# Side-chain substitutions in a minibinder against GreB

The surface this binder covered ran from a helical face, with exposed aromatic side chains among polar ones, across a short strand and into a charged loop. It belonged to the transcription elongation factor GreB from Piscirickettsiaceae, and the binder was a 74-residue miniprotein that laid two helices and their connecting loop against it. Every structure and change in binding we will discuss was computed, not measured.

Target sequence: MNYITQEGFYRLTEELSFLWKTKRPEIVRAISTAAAEGDRSENAEYIYRKKELRETDRKIRYLERHLKDINVVRDKPRQRDKVFFGAYVLLEDEDGQQKQYRIVGGIEARGEENEISVKSPVAQALIGKLLDQDVEVLLPDNRKIHYTILDIKY

Starting binder: GDEDEDKAMAKLLQAIFKNLIKQLANADTDQGKAYSRQLTLEFKFHMEIFKPWFDKKQWAELMTEVDAVLKKYQ

At the outset, the binder's first helix stretched from target Trp20 past Phe9 to Arg74, while its second lay along target Tyr10, Thr13, Glu14 and Ser17. Each round made substitutions in the best binder so far, which we will call the template.

## Round 1: Leu12Trp + His46Gly

The model's output for Leu12Trp + His46Gly was severely impaired binding. In the template, binder Leu12 had rested against target Glu64 and Lys68, while binder His46 lay on target Tyr10 and Glu14 and hydrogen-bonded to Thr13. The variant could not be placed reliably. Crowding by tryptophan, or a missing side chain and a looser helix with glycine, might each have been responsible. The starting design remained the template.

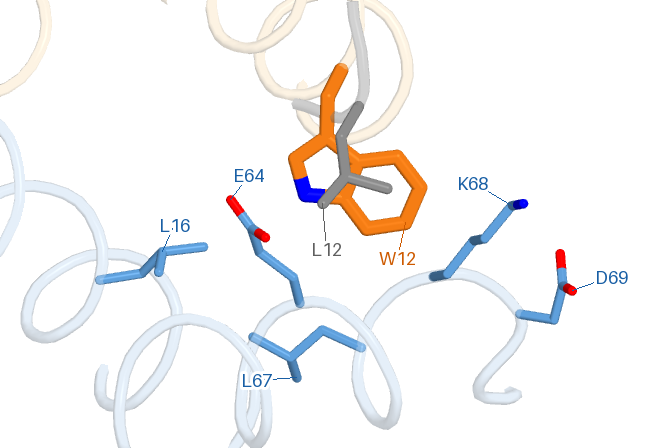
Leu12Trp, with the old side chain gray, the new one orange, and target residues including Glu64, Leu67 and Lys68 blue. Only one of the repeated predictions is pictured each time, with dashes for its possible hydrogen bonds; the text goes by what most predictions agree on, which may be fewer bonds.

## Round 2: Leu20Gln

With Leu20Gln, predicted binding went up sharply. The leucine, on the first helix, had touched target Phe9, Val72 and Arg74. Glutamine still leaned on the first two, and added hydrogen bonds to target Arg74 and the Ile70 backbone. Elsewhere, binder Glu42 gained a hydrogen bond to target Gln6, although some first-helix contacts lapsed.

We can infer that this site suited a side chain with a nonpolar stem and a polar tip, since an amide can satisfy backbone groups that leucine can only cover. This variant became the template.

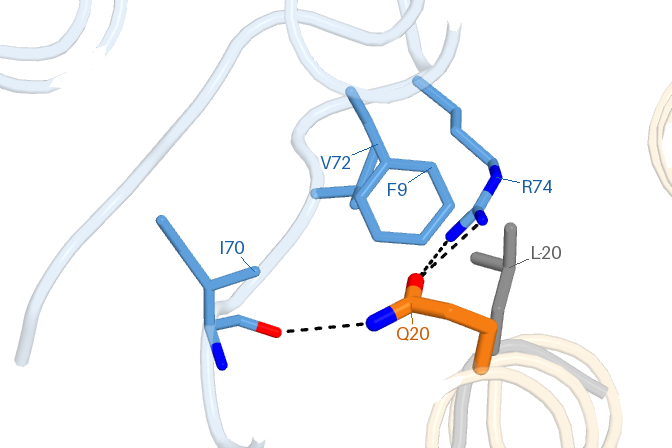
Leu20Gln among target Phe9, Ile70, Val72 and Arg74.

## Round 3: Ile16Tyr + Phe50Trp

The Ile16Tyr + Phe50Trp variant was predicted to bind far less avidly than the template. Binder Ile16 had nestled against target Phe9 and Leu67, and binder Phe50 against target Thr13, Glu14 and Ser17. Both replacements were larger and may have held the helices off the surface, but no trustworthy complex emerged to confirm that. Neither was kept.

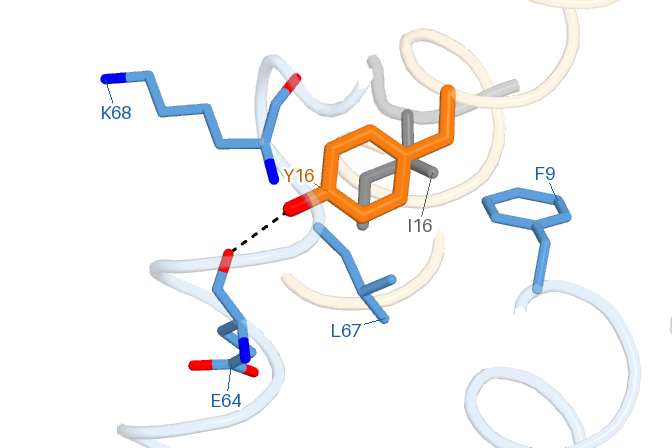
Ile16Tyr beside target Phe9, Glu64, Leu67 and Lys68.

## Round 4: His46Asn

What His46Asn did to modelled binding was weaken it greatly. At this second-helix position, asparagine still touched target Tyr10, but lost histidine's contact with Glu14 and its hydrogen bond to Thr13. New packing elsewhere did not compensate. Asparagine can also form hydrogen bonds, so the likely lesson was that the ring's reach and flat face mattered. The template kept histidine.

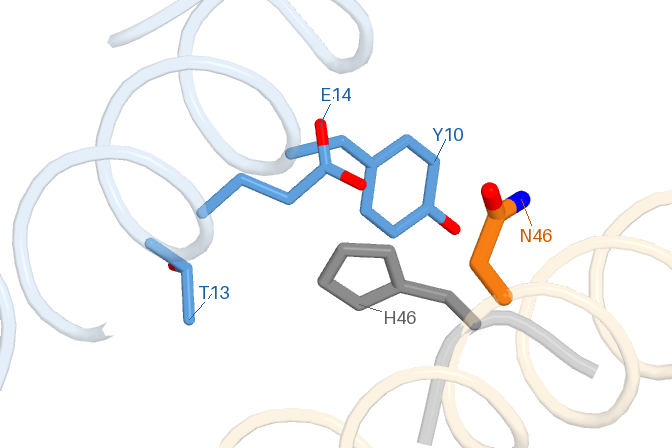
His46Asn opposite target Tyr10, Thr13 and Glu14.

## Round 5: Leu12Met + Phe17Tyr

Should Leu12Met + Phe17Tyr be made, the model indicated, recognition of the target would deteriorate badly. Methionine lay on target Glu64, as leucine had. Binder Phe17 had only grazed target Thr13, whereas tyrosine settled against target Phe9, and binder His46 lost touch with target Glu14. These modest shifts did not explain so large a drop, and the pair was discarded.

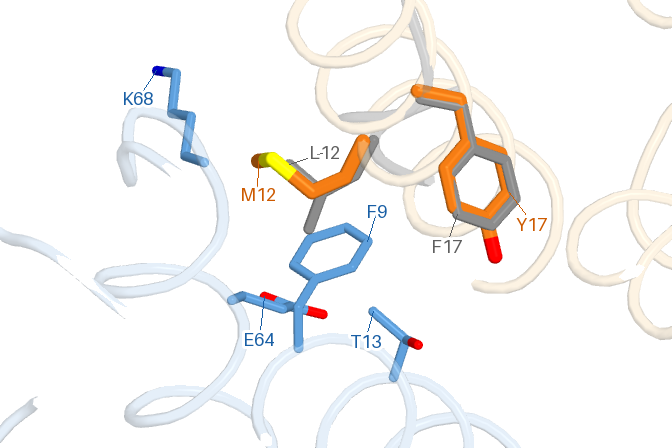
Leu12Met + Phe17Tyr with target Phe9, Thr13, Glu64 and Lys68.

## Round 6: Glu5Val + Ile16Gln

For Glu5Val + Ile16Gln, the model expected binding to fall steeply. Binder Glu5 had rested on target Trp20, and binder Ile16 on target Phe9 and Leu67. The variant had no dependable bound arrangement. Putting a polar amide on that hydrophobic patch was a plausible cost, though valine could have contributed. The template stood.

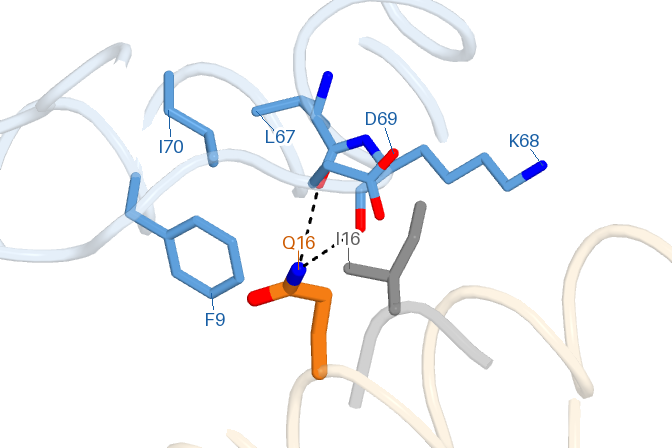
Ile16Gln near target Phe9, Leu67 and Ile70.

## Round 7: Asp6Leu + Ile16Thr

The output for Asp6Leu + Ile16Thr was impaired predicted binding. Leucine replaced the aspartate's hydrogen bond to target Trp20 with nonpolar contact. Threonine, smaller than isoleucine, reached target Phe9 but no longer Leu67. Binder Gln20 and Gln23 also lost their hydrogen bonds to the target Ile70 backbone, suggesting that the first helix sat less well despite contacts gained elsewhere. Neither substitution went forward.

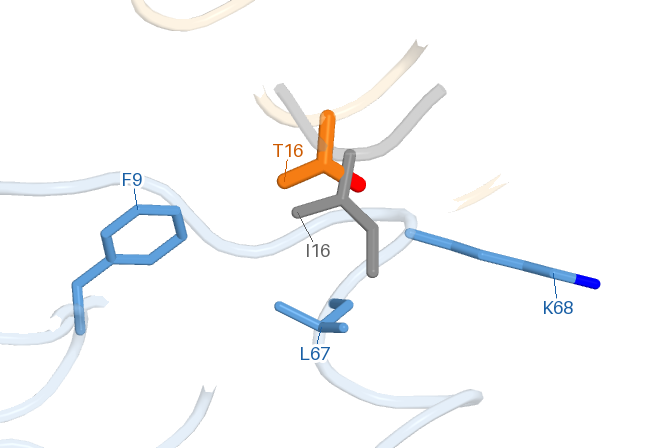
Ile16Thr beside target Phe9, Leu67 and Lys68.

## Round 8: Asp30Ser

With Asp30Ser, computed binding stayed about where it was. In the template, this loop aspartate only brushed target Arg78, and serine did the same. The negative charge apparently contributed little at such a glancing contact, and the template was unchanged.

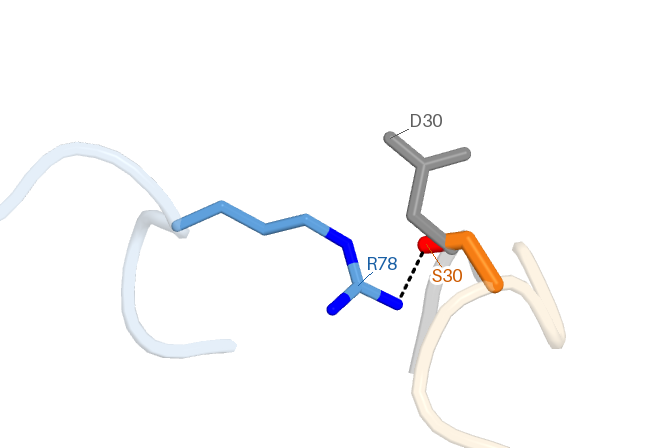
Asp30Ser near target Arg78.

## Round 9: Glu5Ser + Asp30Glu

The Glu5Ser + Asp30Glu variant was expected to bind about as well as the template. Serine preserved the contact with target Trp20, and the longer glutamate reached target Arg78 to form a salt bridge. Binder Tyr35, meanwhile, lost its hydrogen bond to the target Arg74 backbone. The effects may have cancelled, or the bridge may have been worth little, as is common where water competes. The pair was not adopted.

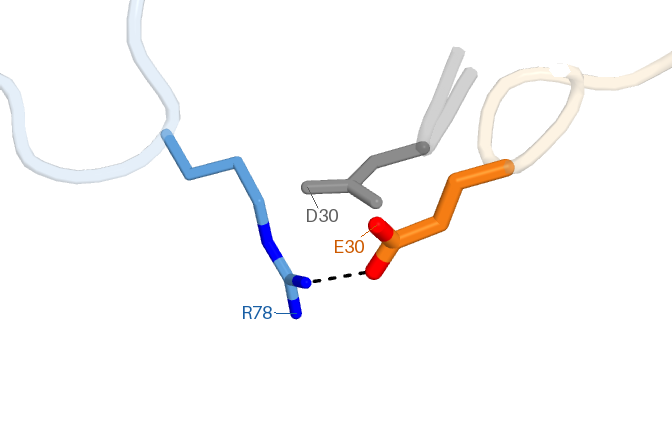
Asp30Glu with target Arg78.

## Round 10: Gln31Asp

What Gln31Asp did to predicted binding was leave it essentially as it was. The loop glutamine had hydrogen-bonded to the backbone of target Lys76, while aspartate made no lasting contact. That bond therefore seemed dispensable, though the template retained glutamine.

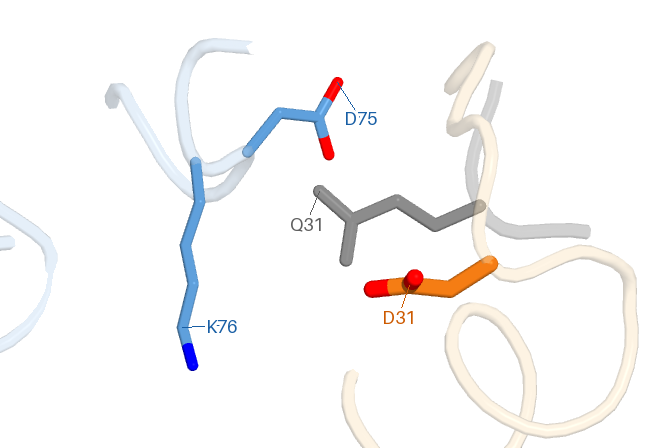
Gln31Asp near target Asp75 and Lys76.

## Round 11: Glu5Ile + Met9Tyr

Were Glu5Ile + Met9Tyr made, the prediction ran, recognition would deteriorate greatly. Isoleucine stayed on target Trp20. Tyrosine kept methionine's contacts with target Leu16 and Trp20, reached Lys21 and hydrogen-bonded to the Ser17 backbone. However, binder Trp53 stopped resting on target Ser17, and binder Tyr35 lost its bond to the target Arg74 backbone. Perhaps the rigid ring displaced its neighbours where flexible methionine had fitted. The template stood.

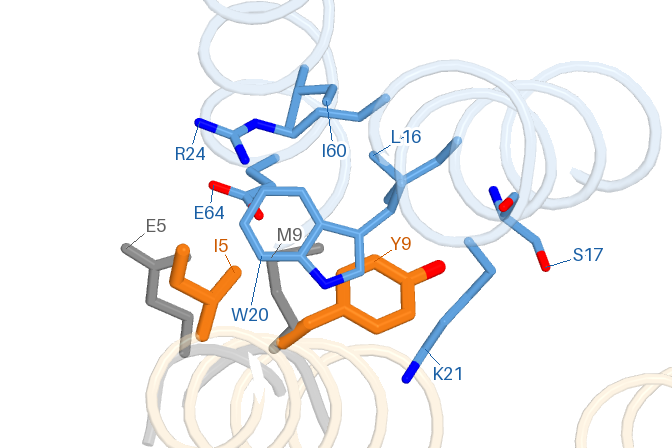
Glu5Ile + Met9Tyr around target Leu16, Ser17, Trp20 and Lys21.

## Round 12: Gln23Asn + Phe50Leu

For Gln23Asn + Phe50Leu, the model expected a large fall in binding. Binder Gln23 had hydrogen-bonded to the backbone of target Ile70 and Val72; asparagine, one carbon shorter, merely skimmed Arg74. On the second helix, leucine retained target Thr13 but gave up Glu14 and Ser17. Both replacements seemed to lack reach, but their shares of the loss could not be separated. Both were dropped.

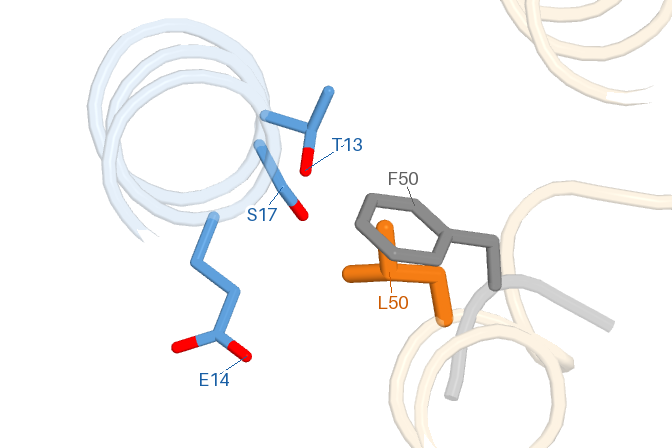
Phe50Leu opposite target Thr13, Glu14 and Ser17.

## Round 13: Glu5Pro + Trp53Gln

The model's output for Glu5Pro + Trp53Gln was practically unaltered binding. Proline still met target Trp20, and was probably tolerated because it lay near the start of its helix. Glutamine kept the tryptophan's hydrogen bond to target Ser17 and its contact with Lys21, while losing the packing against Ser17 and Trp20. The binder's large ring thus appeared optional, but the template did not change.

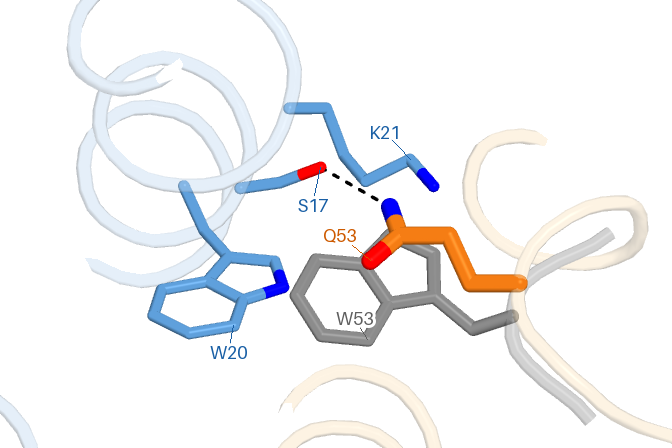
Trp53Gln beside target Ser17, Trp20 and Lys21.

## Round 14: Asn19Trp + Gln23Phe

With Asn19Trp + Gln23Phe, predicted binding went down a long way. Both first-helix amides had hydrogen-bonded to target backbone, the asparagine at Lys68 and the glutamine at Ile70 and Val72. Tryptophan scarcely reached target Ile70, and phenylalanine only brushed Val72 and Arg74. Aromatic bulk seemed a poor exchange for those bonds, and the amides stayed.

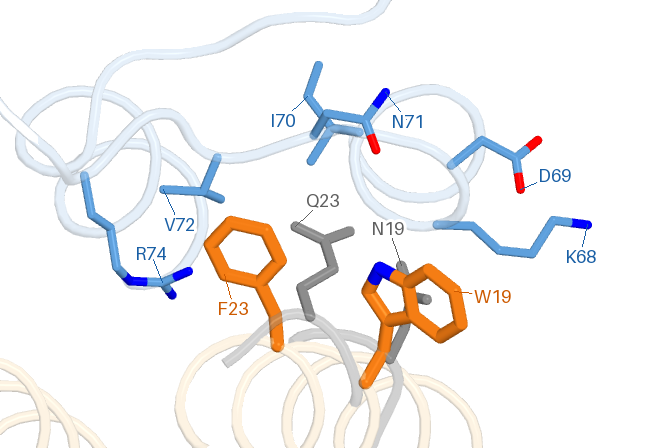
Asn19Trp + Gln23Phe along target Lys68, Ile70, Val72 and Arg74.

## Round 15: Thr29His + Phe50Ser

The Thr29His + Phe50Ser variant was computed to bind much less avidly than the template. In the loop, histidine touched and hydrogen-bonded to target Asp75, where threonine had had no stable partner. Serine, however, abandoned phenylalanine's whole patch on target Thr13, Glu14 and Ser17, and binder Glu42 lost its bond to target Gln6. The missing ring was the likelier cause, though it was not tested alone. Neither substitution was kept.

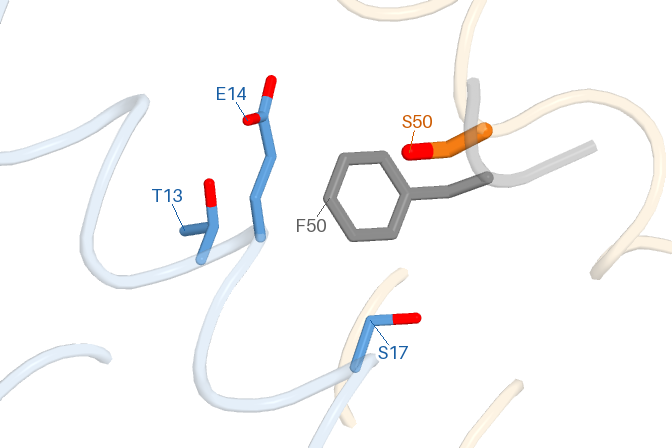
Phe50Ser facing target Thr13, Glu14 and Ser17.

## Round 16: Ser36Gln + Phe45Ala

What Ser36Gln + Phe45Ala did to modelled binding was strengthen it. Neither of the original second-helix residues had made a persistent target contact. Glutamine now hydrogen-bonded to target Asp75, while alanine stayed out of contact. Binder His46 gained a hydrogen bond to target Glu14, although binder Asp28 came near the similarly charged target Asp75. Glutamine's extra length offered a reasonable explanation, but alanine might have acted indirectly. Both entered the template.

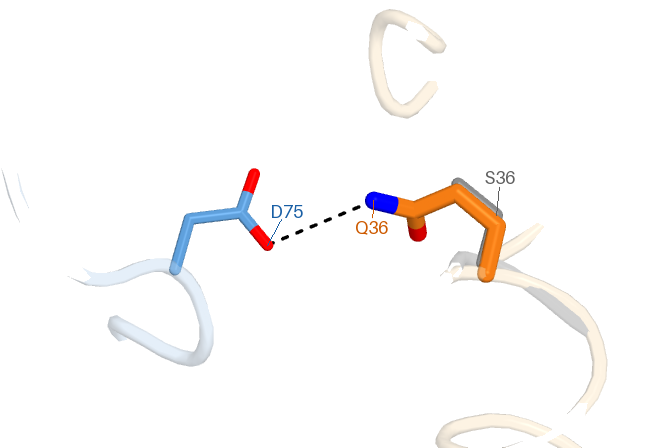
Ser36Gln with target Asp75.

## Round 17: Asp30Ser + Tyr35Phe

Should Asp30Ser + Tyr35Phe be made, the model suggested, recognition would continue much as before. Serine hydrogen-bonded to target Arg78, which aspartate had only grazed. Phenylalanine, lacking tyrosine's hydroxyl, lost the bond to the target Arg74 backbone and most of the contact with Asp75. Binder Gln31 lost its bond to target Lys76, but binder Asp28 no longer sat close to target Asp75. Gains and losses may have balanced, and the template stood.

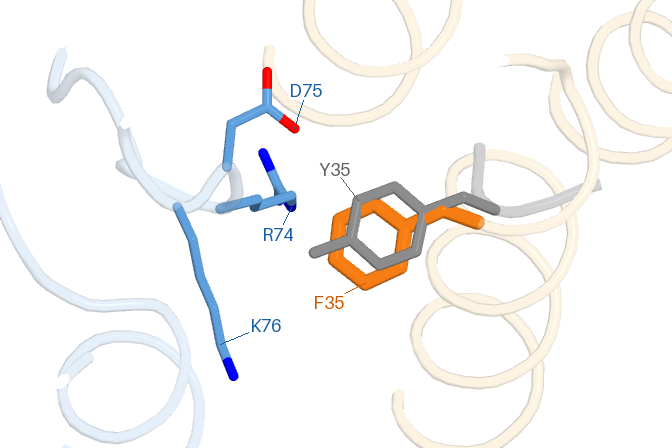
Tyr35Phe beside target Arg74, Asp75 and Lys76.

## Round 18: Leu39His + Pro52Asp

For Leu39His + Pro52Asp, the model expected binding to rise. Histidine kept leucine's contact with target Arg74 and added a hydrogen bond to Asp75. Aspartate just reached target Lys21, where proline had made no steady contact. Binder Tyr35 moved its backbone bond from target Arg74 to Lys76, binder Gln31 met target Arg78, and binder Met9 left target Leu16. A better polar match, relief from a proline within the second helix, or both could have helped. The pair was carried forward.

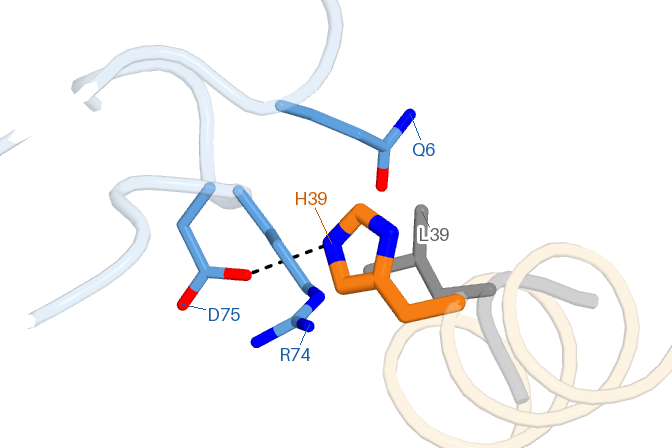
Leu39His among target Gln6, Arg74 and Asp75.

## The combination: Leu20Gln + Ser36Gln + Leu39His + Phe45Ala + Pro52Asp

The best design overall carried these five substitutions, and its predicted binding ranked far above that of the start, with a confidently modelled interface.

Final binder: GDEDEDKAMAKLLQAIFKNQIKQLANADTDQGKAYQRQHTLEFKAHMEIFKDWFDKKQWAELMTEVDAVLKKYQ

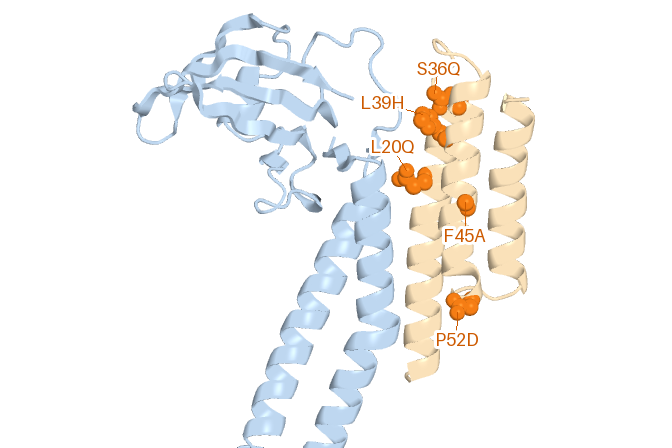
The whole final complex, with the target pale blue, the binder pale orange and side chains that differ from the start as orange spheres.

So what did this target want from a binder? Along its backbone from Lys68 to Val72, the predictions favored amides: glutamine at binder position 20, the only gain traced to a single substitution, with Gln23 and perhaps Asn19 alongside. On the target's helical face they favored binder His46 and, on the evidence of paired substitutions, well-fitted hydrophobic side chains at binder Met9, Ile16 and Phe50. Near target Asp75 they favored hydrogen-bonding partners, binder Gln36 and His39, which arrived together with Ala45 and Asp52 respectively.

Binder positions 5, 30, 31 and 53 tolerated at least some change. The things to avoid, in these predictions, were shortening the side chains that reached hydrogen-bond partners in the middle of the interface, exchanging the backbone-binding amides for aromatic rings, and making the central hydrophobic residues bulkier, smaller or more polar.